The target is YigI, a medium/long-chain acyl-CoA thioesterase from Bacteroidota. The site in question lies mostly near its N terminus and takes in a helix and neighbouring strands. The binder is a 76-residue minibinder.

Target sequence: MNDERKTRLLESFGRSKIMQLFGAEVTGMDEGYFEITVPKQDFMARPAGMFNGSTIASLVDVSSGYAGASAKPEDSYFTTVELKVNYLNPAIGEQLVAKAQVIKNGKVLTVVRSDVFAVSAEGKETLAATSLVTLMQLSKKSPDKQID

Starting binder sequence: SKLTSAEKVEIYALVMPPKLPRARWKLEPHPDGTATIRVTSPALAKKDPKADPNGGPQRVFLVTRNADGSFSKKEQ

The two are predicted to dock like this:
């Protein structure tokens, strides 16, 4: 994957309204790998201060989509058809980091593992959730809409 | 003070390490309008930063804002 393709993926990520709301940043990338970091915000925290599960699941969804995109031809058109998140440990920290890695890049189906870590003020990463996501290739000729 | 999403994209594209597997980076803006970006990768961490995935060998860039609003980098 060349630098111009990486830049276009970063620009696409920067247009995501929900990631803008989350204050999310891309903090790592390679072909089939995409890493997203978010700071803790009030709406993400439970009363005990840990990140809520819906924030974690949102990062799984977005990180896996971009990891898939980074492993596919640029004109690929696909959608998420399954997302399973296992919440393993309390998400205590100042940030979440979602690390998404394509494990199978098939012509029709792509499987992505996305692991979400809570990062302490000292920088220690604790695995908060592990997930598998399935992406499905769509026909380029969508009848009505393009998905951005 | 606060970088826009478009400015962050420009900075990341400027310093993105195209040859490092699973490159990770951390952007630290400074009050004077400059920023430091630290890049790590398993390929750079081949000697022993056991305690911190952001520790150990890294490529460090100082990023400065040019008069025209673009950014320049200098590896440290």
């Amino acid at each position: 994957m060349n630098d111009e393709r990486k830049t276009r993926l970063l620009e696409s990520f920067g247009r995501s309204k929900i990631m803008q709301l989350f204050g999310a940043e891309v903090t790592g990338m390679d072909e089939g790998y995409f890493e997203i970091t978010v700071p803790k915000q009030d709406f993400m925290a439970r009363p005990a201060g840990m990140f809520n599960g819906s924030t974690i699941a949102s990062l799984v969804d977005v990180s896996s989509g971009y990891a898939g995109a980074s492993a596919k031809p640029e004109d690929s058109y696909f959608t998420t058809v399954e997302l399973k998140v296992n919440y393993l440990n309390p998400a205590i920290g100042e940030q979440l980091v979602a690390k998404a890695q394509v494990i199978k890049n098939g012509k029709v189906l792509t499987v992505v593992r996305s692991d979400v870590f809570a990062v302490s003020a000292e920088g220690k990463e604790t695995l908060a959730a592990t997930s598998l996501v399935t992406l499905m290739q769509l026909s380029k000729k969508s009848p009505d809409k393009q998905i951005d | 003070s606060k970088l826009t999403s478009a400015e962050k994209v420009e900075i990341y594209a400027l310093v993105m390490p195209p040859k490092l597997p699973r490159a990770r980076w951390k952007l630290e803006p400074h009050p004077d309008g400059t920023a430091t970006i630290r890049v790590t990768s398993p390929a750079l961490a081949k000697k022993d930063p056991k305690a911190d995935p952001n520790g150990g060998p890294q490529r460090v860039f100082l990023v400065t804002r040019n008069a025209d609003g673009s950014f320049s980098k200098k590896e440290q």

Nothing here is measured in the lab: the structures and the effects on binding are all computed predictions. Each mutant is built on the running best and compared with it. At first that is the starting design, which has no reliable placement on the target.

## Mutant 1: P21K/W25T

P21K/W25T is predicted to bind more weakly than the starting design. A rigid proline in a binder loop becomes a flexible, charged lysine, and a large aromatic in the first strand becomes a small threonine. Neither design docks convincingly, so contacts cannot explain the loss, and the two edits cannot be judged separately.

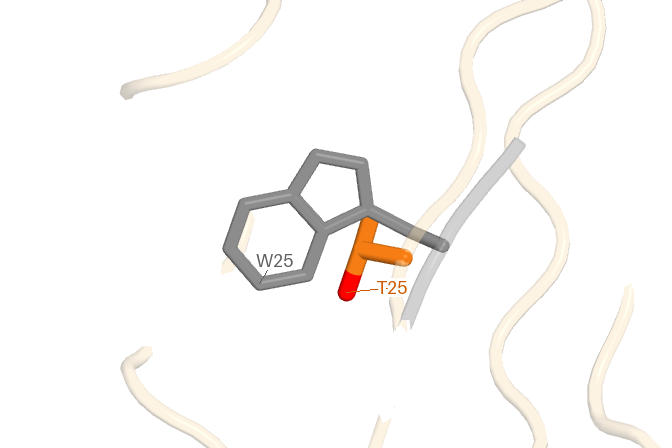
W25T with the old binder laid onto the new pose, the old side chain gray and the new one orange; target residues, blue in other close-ups, are too distant to draw. The close-ups each come from a single predicted structure, whose polar contacts are dashed; the text goes by what most predictions agree on, which may be fewer bonds.

## Mutant 2: Y12K

With Y12K, predicted binding is weaker. The edit trades an aromatic ring and its hydroxyl for a positive charge on the binder's first helix. The tyrosine may offer something lysine cannot, but the pose is uncertain both before and after.

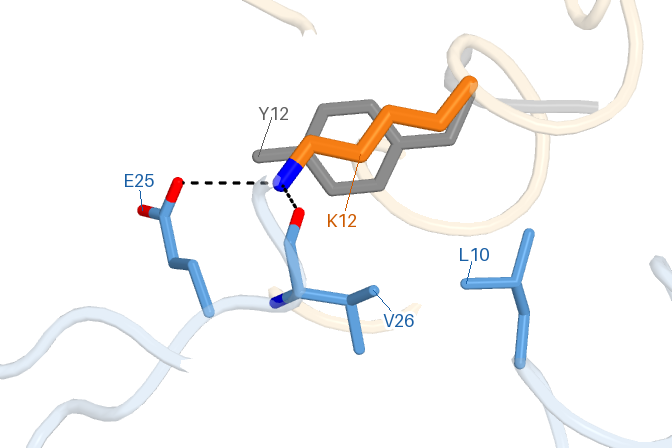
Y12K, shown with target residues L10, E25 and V26.

## Mutant 3: K8R/W25F

K8R/W25F is predicted to destabilize the complex. Both edits are conservative: the first helix keeps its positive charge, and the first strand keeps an aromatic, although a smaller one without the indole NH. There is no dependable interface to inspect, and either edit could be responsible.

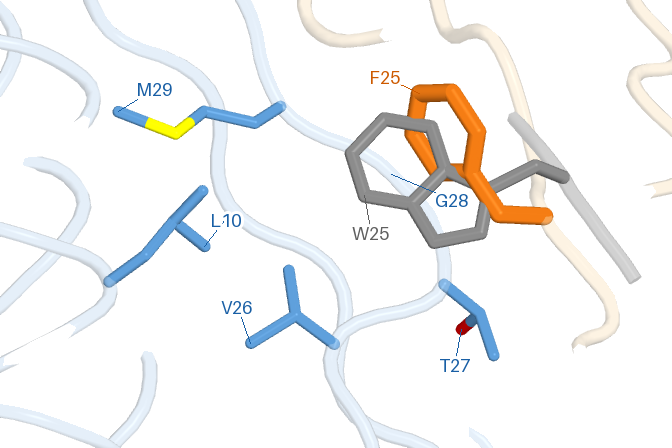
W25F, shown with target L10 and V26 through M29.

## Mutant 4: L20I/R22E

The loop edits L20I/R22E give weaker predicted binding. Isoleucine moves the side-chain branch closer to the binder's backbone, while glutamate reverses a charge. The binder still has no settled position, which leaves the cause open.

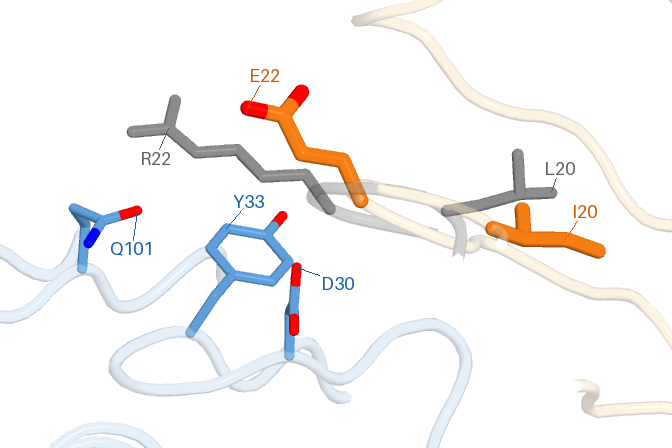
L20I and R22E, with target D30, Y33 and Q101.

## Mutant 5: P21N/W25S

P21N/W25S is predicted to bind more weakly. Like the first mutant, it replaces both the loop proline and the strand tryptophan with polar residues. Every mutant so far that removes binder W25 has lost ground, but each carries a second edit and lacks a trustworthy pose, so the pattern is only suggestive.

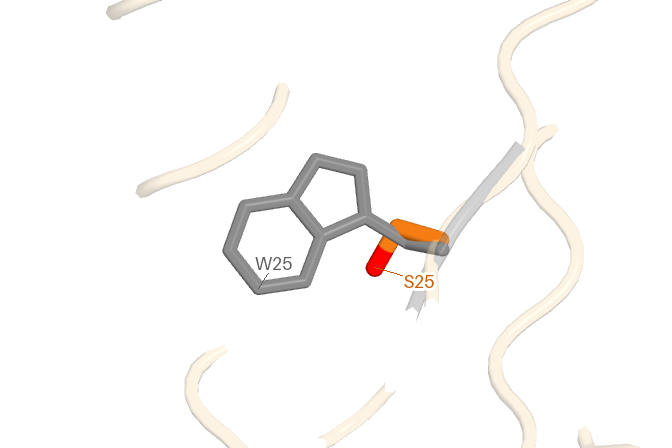
W25S with the old binder laid onto the new pose and no target residue near enough to draw.

## Mutant 6: A13G

A13G leaves predicted binding about the same. It removes a methyl group from the binder's first helix, and although glycine generally makes helices less stable, no clear cost appears here. The docking remains unresolved, and the edit is not kept.

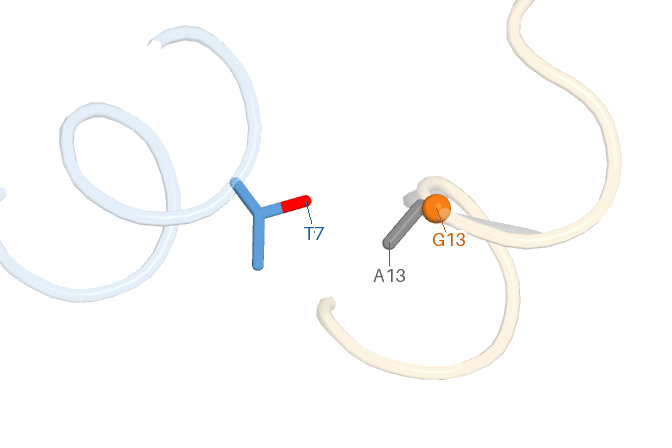
A13G, shown with target T7.

## Mutant 7: R22E

R22E by itself is predicted to destabilize the complex. The charge reversal in this binder loop is therefore unfavorable even without L20I. Repulsion from an acidic part of the target is one possibility, but neither model is certain enough to show it.

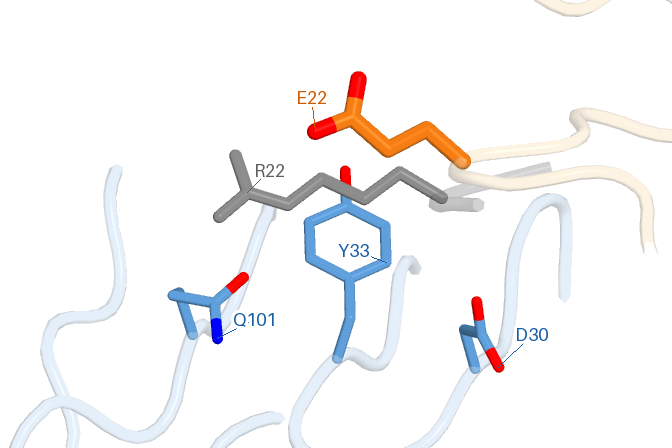
R22E, with target D30, Y33 and Q101.

## Mutant 8: R24Q

Predicted binding is weaker with R24Q. Glutamine keeps this position on the binder's first strand polar but gives up arginine's charge and some of its reach. Either might matter, and there are no reliable contacts to decide between them. The starting design is still the running best.

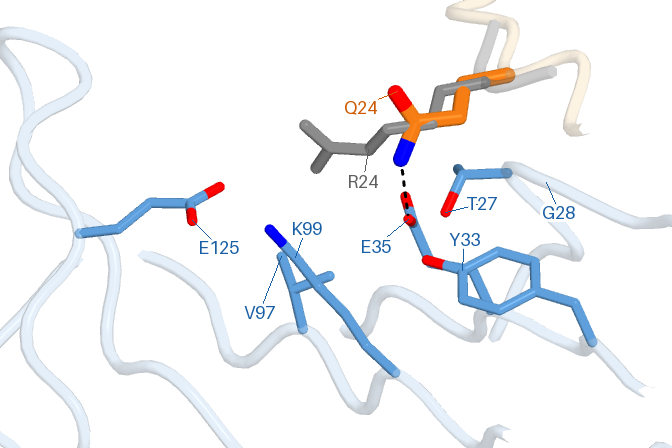
R24Q, with target residues including Y33, E35, K99 and E125.

## Mutant 9: M16F

M16F is predicted to bind much more tightly, and it becomes the running best. The binder now takes a well-defined pose, in which F16 on its first helix rests against D3, K6 and L10 of the target helix.

A plausible reading is that a broad, rigid ring fits this surface better than a flexible methionine. Target L10 is hydrophobic, and even charged residues such as D3 and K6 have carbon atoms that a ring can lie against. As the only edit, M16F gets the credit.

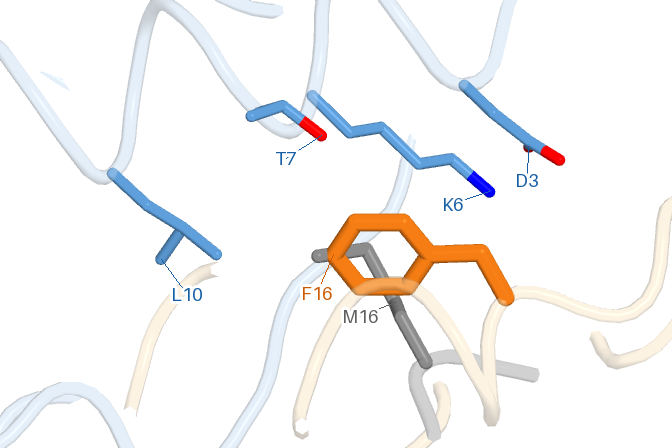
M16F, with target D3, K6, T7 and L10.

## Mutant 10: V9R

Adding V9R makes predicted binding much weaker. In the running best, V9 on the binder's first helix sits against target L10 and E11, whereas with arginine the binder loses its defined pose. A salt bridge to E11 might look attractive on paper, but in this background the long, charged side chain seems hard to accommodate in place of a compact valine.

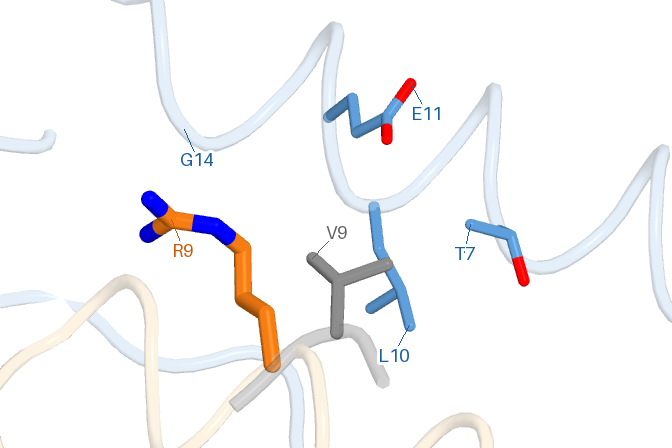
V9R, with target T7, L10, E11 and G14.

## Mutant 11: R22M

R22M is predicted to bind more weakly than the running best. With either side chain, this binder loop residue hydrogen bonds through its backbone to target D30 and leans on target Y33, so the contacts do not explain the difference. Losing a positive charge near D30 could contribute, which would also fit R22E, but that is an inference.

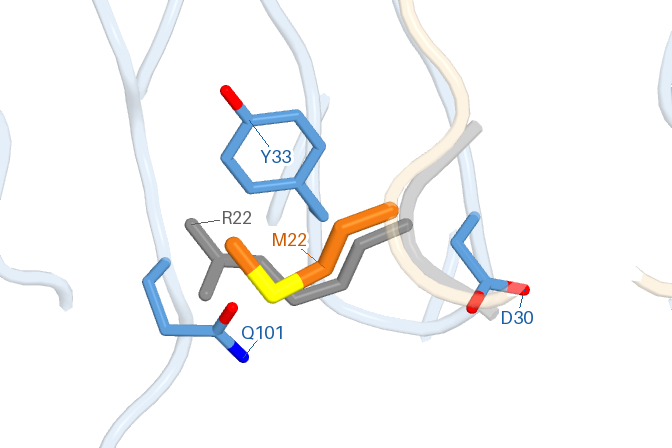
R22M, with target D30, Y33 and Q101.

## Mutant 12: E10A

E10A is predicted to destabilize the complex. Neither glutamate nor alanine at this position in the binder's first helix makes a lasting contact with the target. Binder F16 even picks up a contact with target M29, so the interface offers no clear reason for the loss. The running best still carries M16F alone.

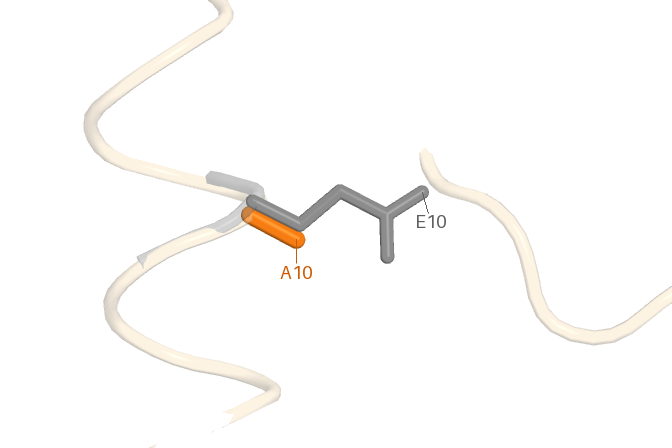
E10A, with no target residue close enough to draw.

## Mutant 13: W25S

With W25S alone, predicted binding is far weaker. In the running best, binder W25 lies across target V26, T27, G28 and M29. Its side chain hydrogen bonds to the backbone of V26, while its own backbone pairs with that of T27. With serine, the binder can no longer be placed with confidence.

Serine could in principle make the same backbone pairing, so the large indole probably holds the strand in place. This fits the earlier losses with threonine, phenylalanine and serine, although those came with other edits.

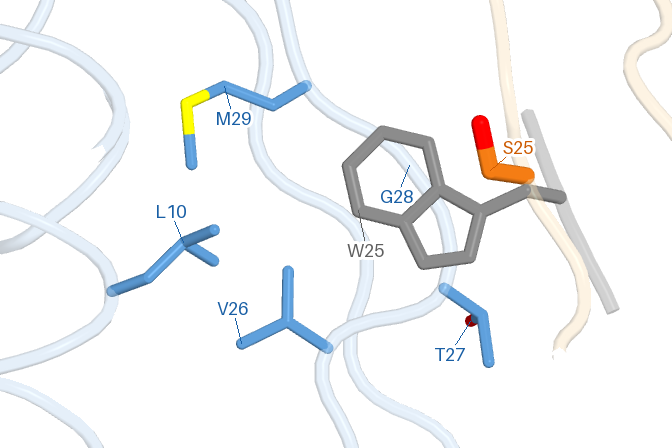
W25S laid onto the earlier design's pose, with target L10 and V26 through M29.

## Mutant 14: P18L

P18L is predicted to stabilize the complex greatly, and it joins M16F in the running best. Neither proline nor leucine here, at the end of the binder's first helix, has a persistent contact with the target. The changes appear nearby: binder F16 now also reaches target M29, and binder K19 forms a salt bridge with target D3.

Proline restricts the backbone and lacks an amide hydrogen, so replacing it may let the helix end present its neighbours better. The M29 contact is unlikely to be the whole explanation, since E10A gains it too.

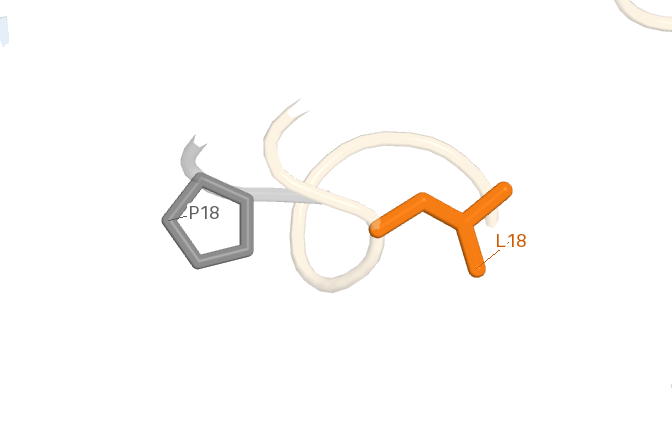
P18L with the old binder laid onto the new pose and no target residue within drawing distance.

## Mutant 15: P17A

Predicted binding is essentially unchanged by P17A. Both proline and alanine at this position in the first helix only graze target D3. Elsewhere, binder Y12 loses its hydrogen bond to target E25 with no clear net cost. Removing a proline is evidently no general recipe, and the running best keeps P17.

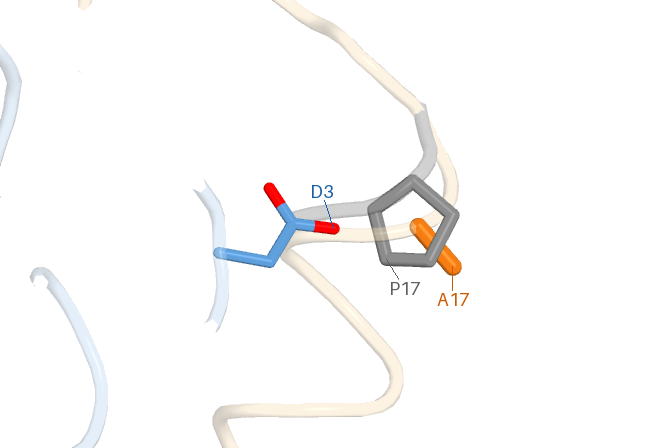
P17A, shown with target D3.

## Mutant 16: V9R/R22L

V9R/R22L is predicted to bind more tightly, and both edits are carried forward. On the binder's first helix, V9 touches target L10, while R9 reaches both L10 and G14. In the loop, L22 keeps the backbone hydrogen bond to target D30 and the contact with Y33. Binder Y12 also shifts its packing from target L10 to E25.

This is surprising, because V9R alone was strongly unfavorable and the other replacements of R22 also lost. Leucine may suit the Y33 ring well enough to offset the missing charge, and P18L or R22L may let arginine lie along the target helix. Neither edit is tested alone on this background, so neither can claim the gain.

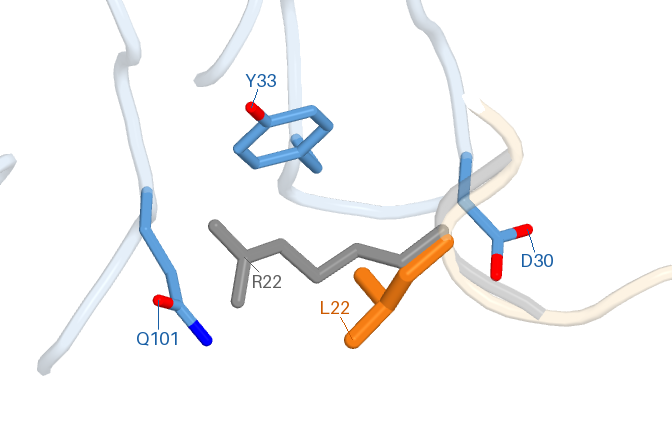
R22L, with target D30, Y33 and Q101.

## The overall best and what the target wants

The best design is V9R/M16F/P18L/R22L. It is predicted to bind much more tightly than the start and has a confidently modelled interface.

Final binder sequence: SKLTSAEKREIYALVFPLKLPLARWKLEPHPDGTATIRVTSPALAKKDPKADPNGGPQRVFLVTRNADGSFSKKEQ

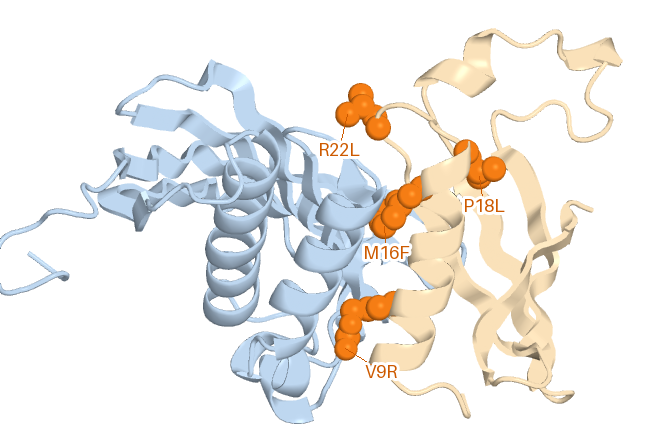
The whole final complex, with the target pale blue, the binder pale orange and the side chains that differ from the start as orange spheres.

The predictions favor two aromatic anchors on the binder. Phenylalanine at 16 covers target D3, K6, L10 and M29. Tryptophan at 25 spans the target strand from V26 to M29 and hydrogen bonds to its backbone. Beside it, the backbones of binder A23 and L22 extend the hydrogen bonding to target M29 and D30, respectively.

Around those anchors, the modelled interface matches positive binder side chains to acidic target residues: K8 to E25, K19 to D3, and R24 to E35 and E125, although R24 also sits near the like charge of target K99. Binder Y12 touches and hydrogen bonds to target E25. Arginine at 24 and tyrosine at 12 are both favored over the one replacement tried at each. Away from direct contact, the predictions prefer leucine to proline at binder position 18, and glutamate to alanine at 10.

On the binder, the predictions argue against shrinking W25, putting an acid at 22 or swapping R24 for glutamine. They support arginine at 9 and leucine at 22 only as a pair alongside F16 and L18, so avoid assuming that either edit will help on its own.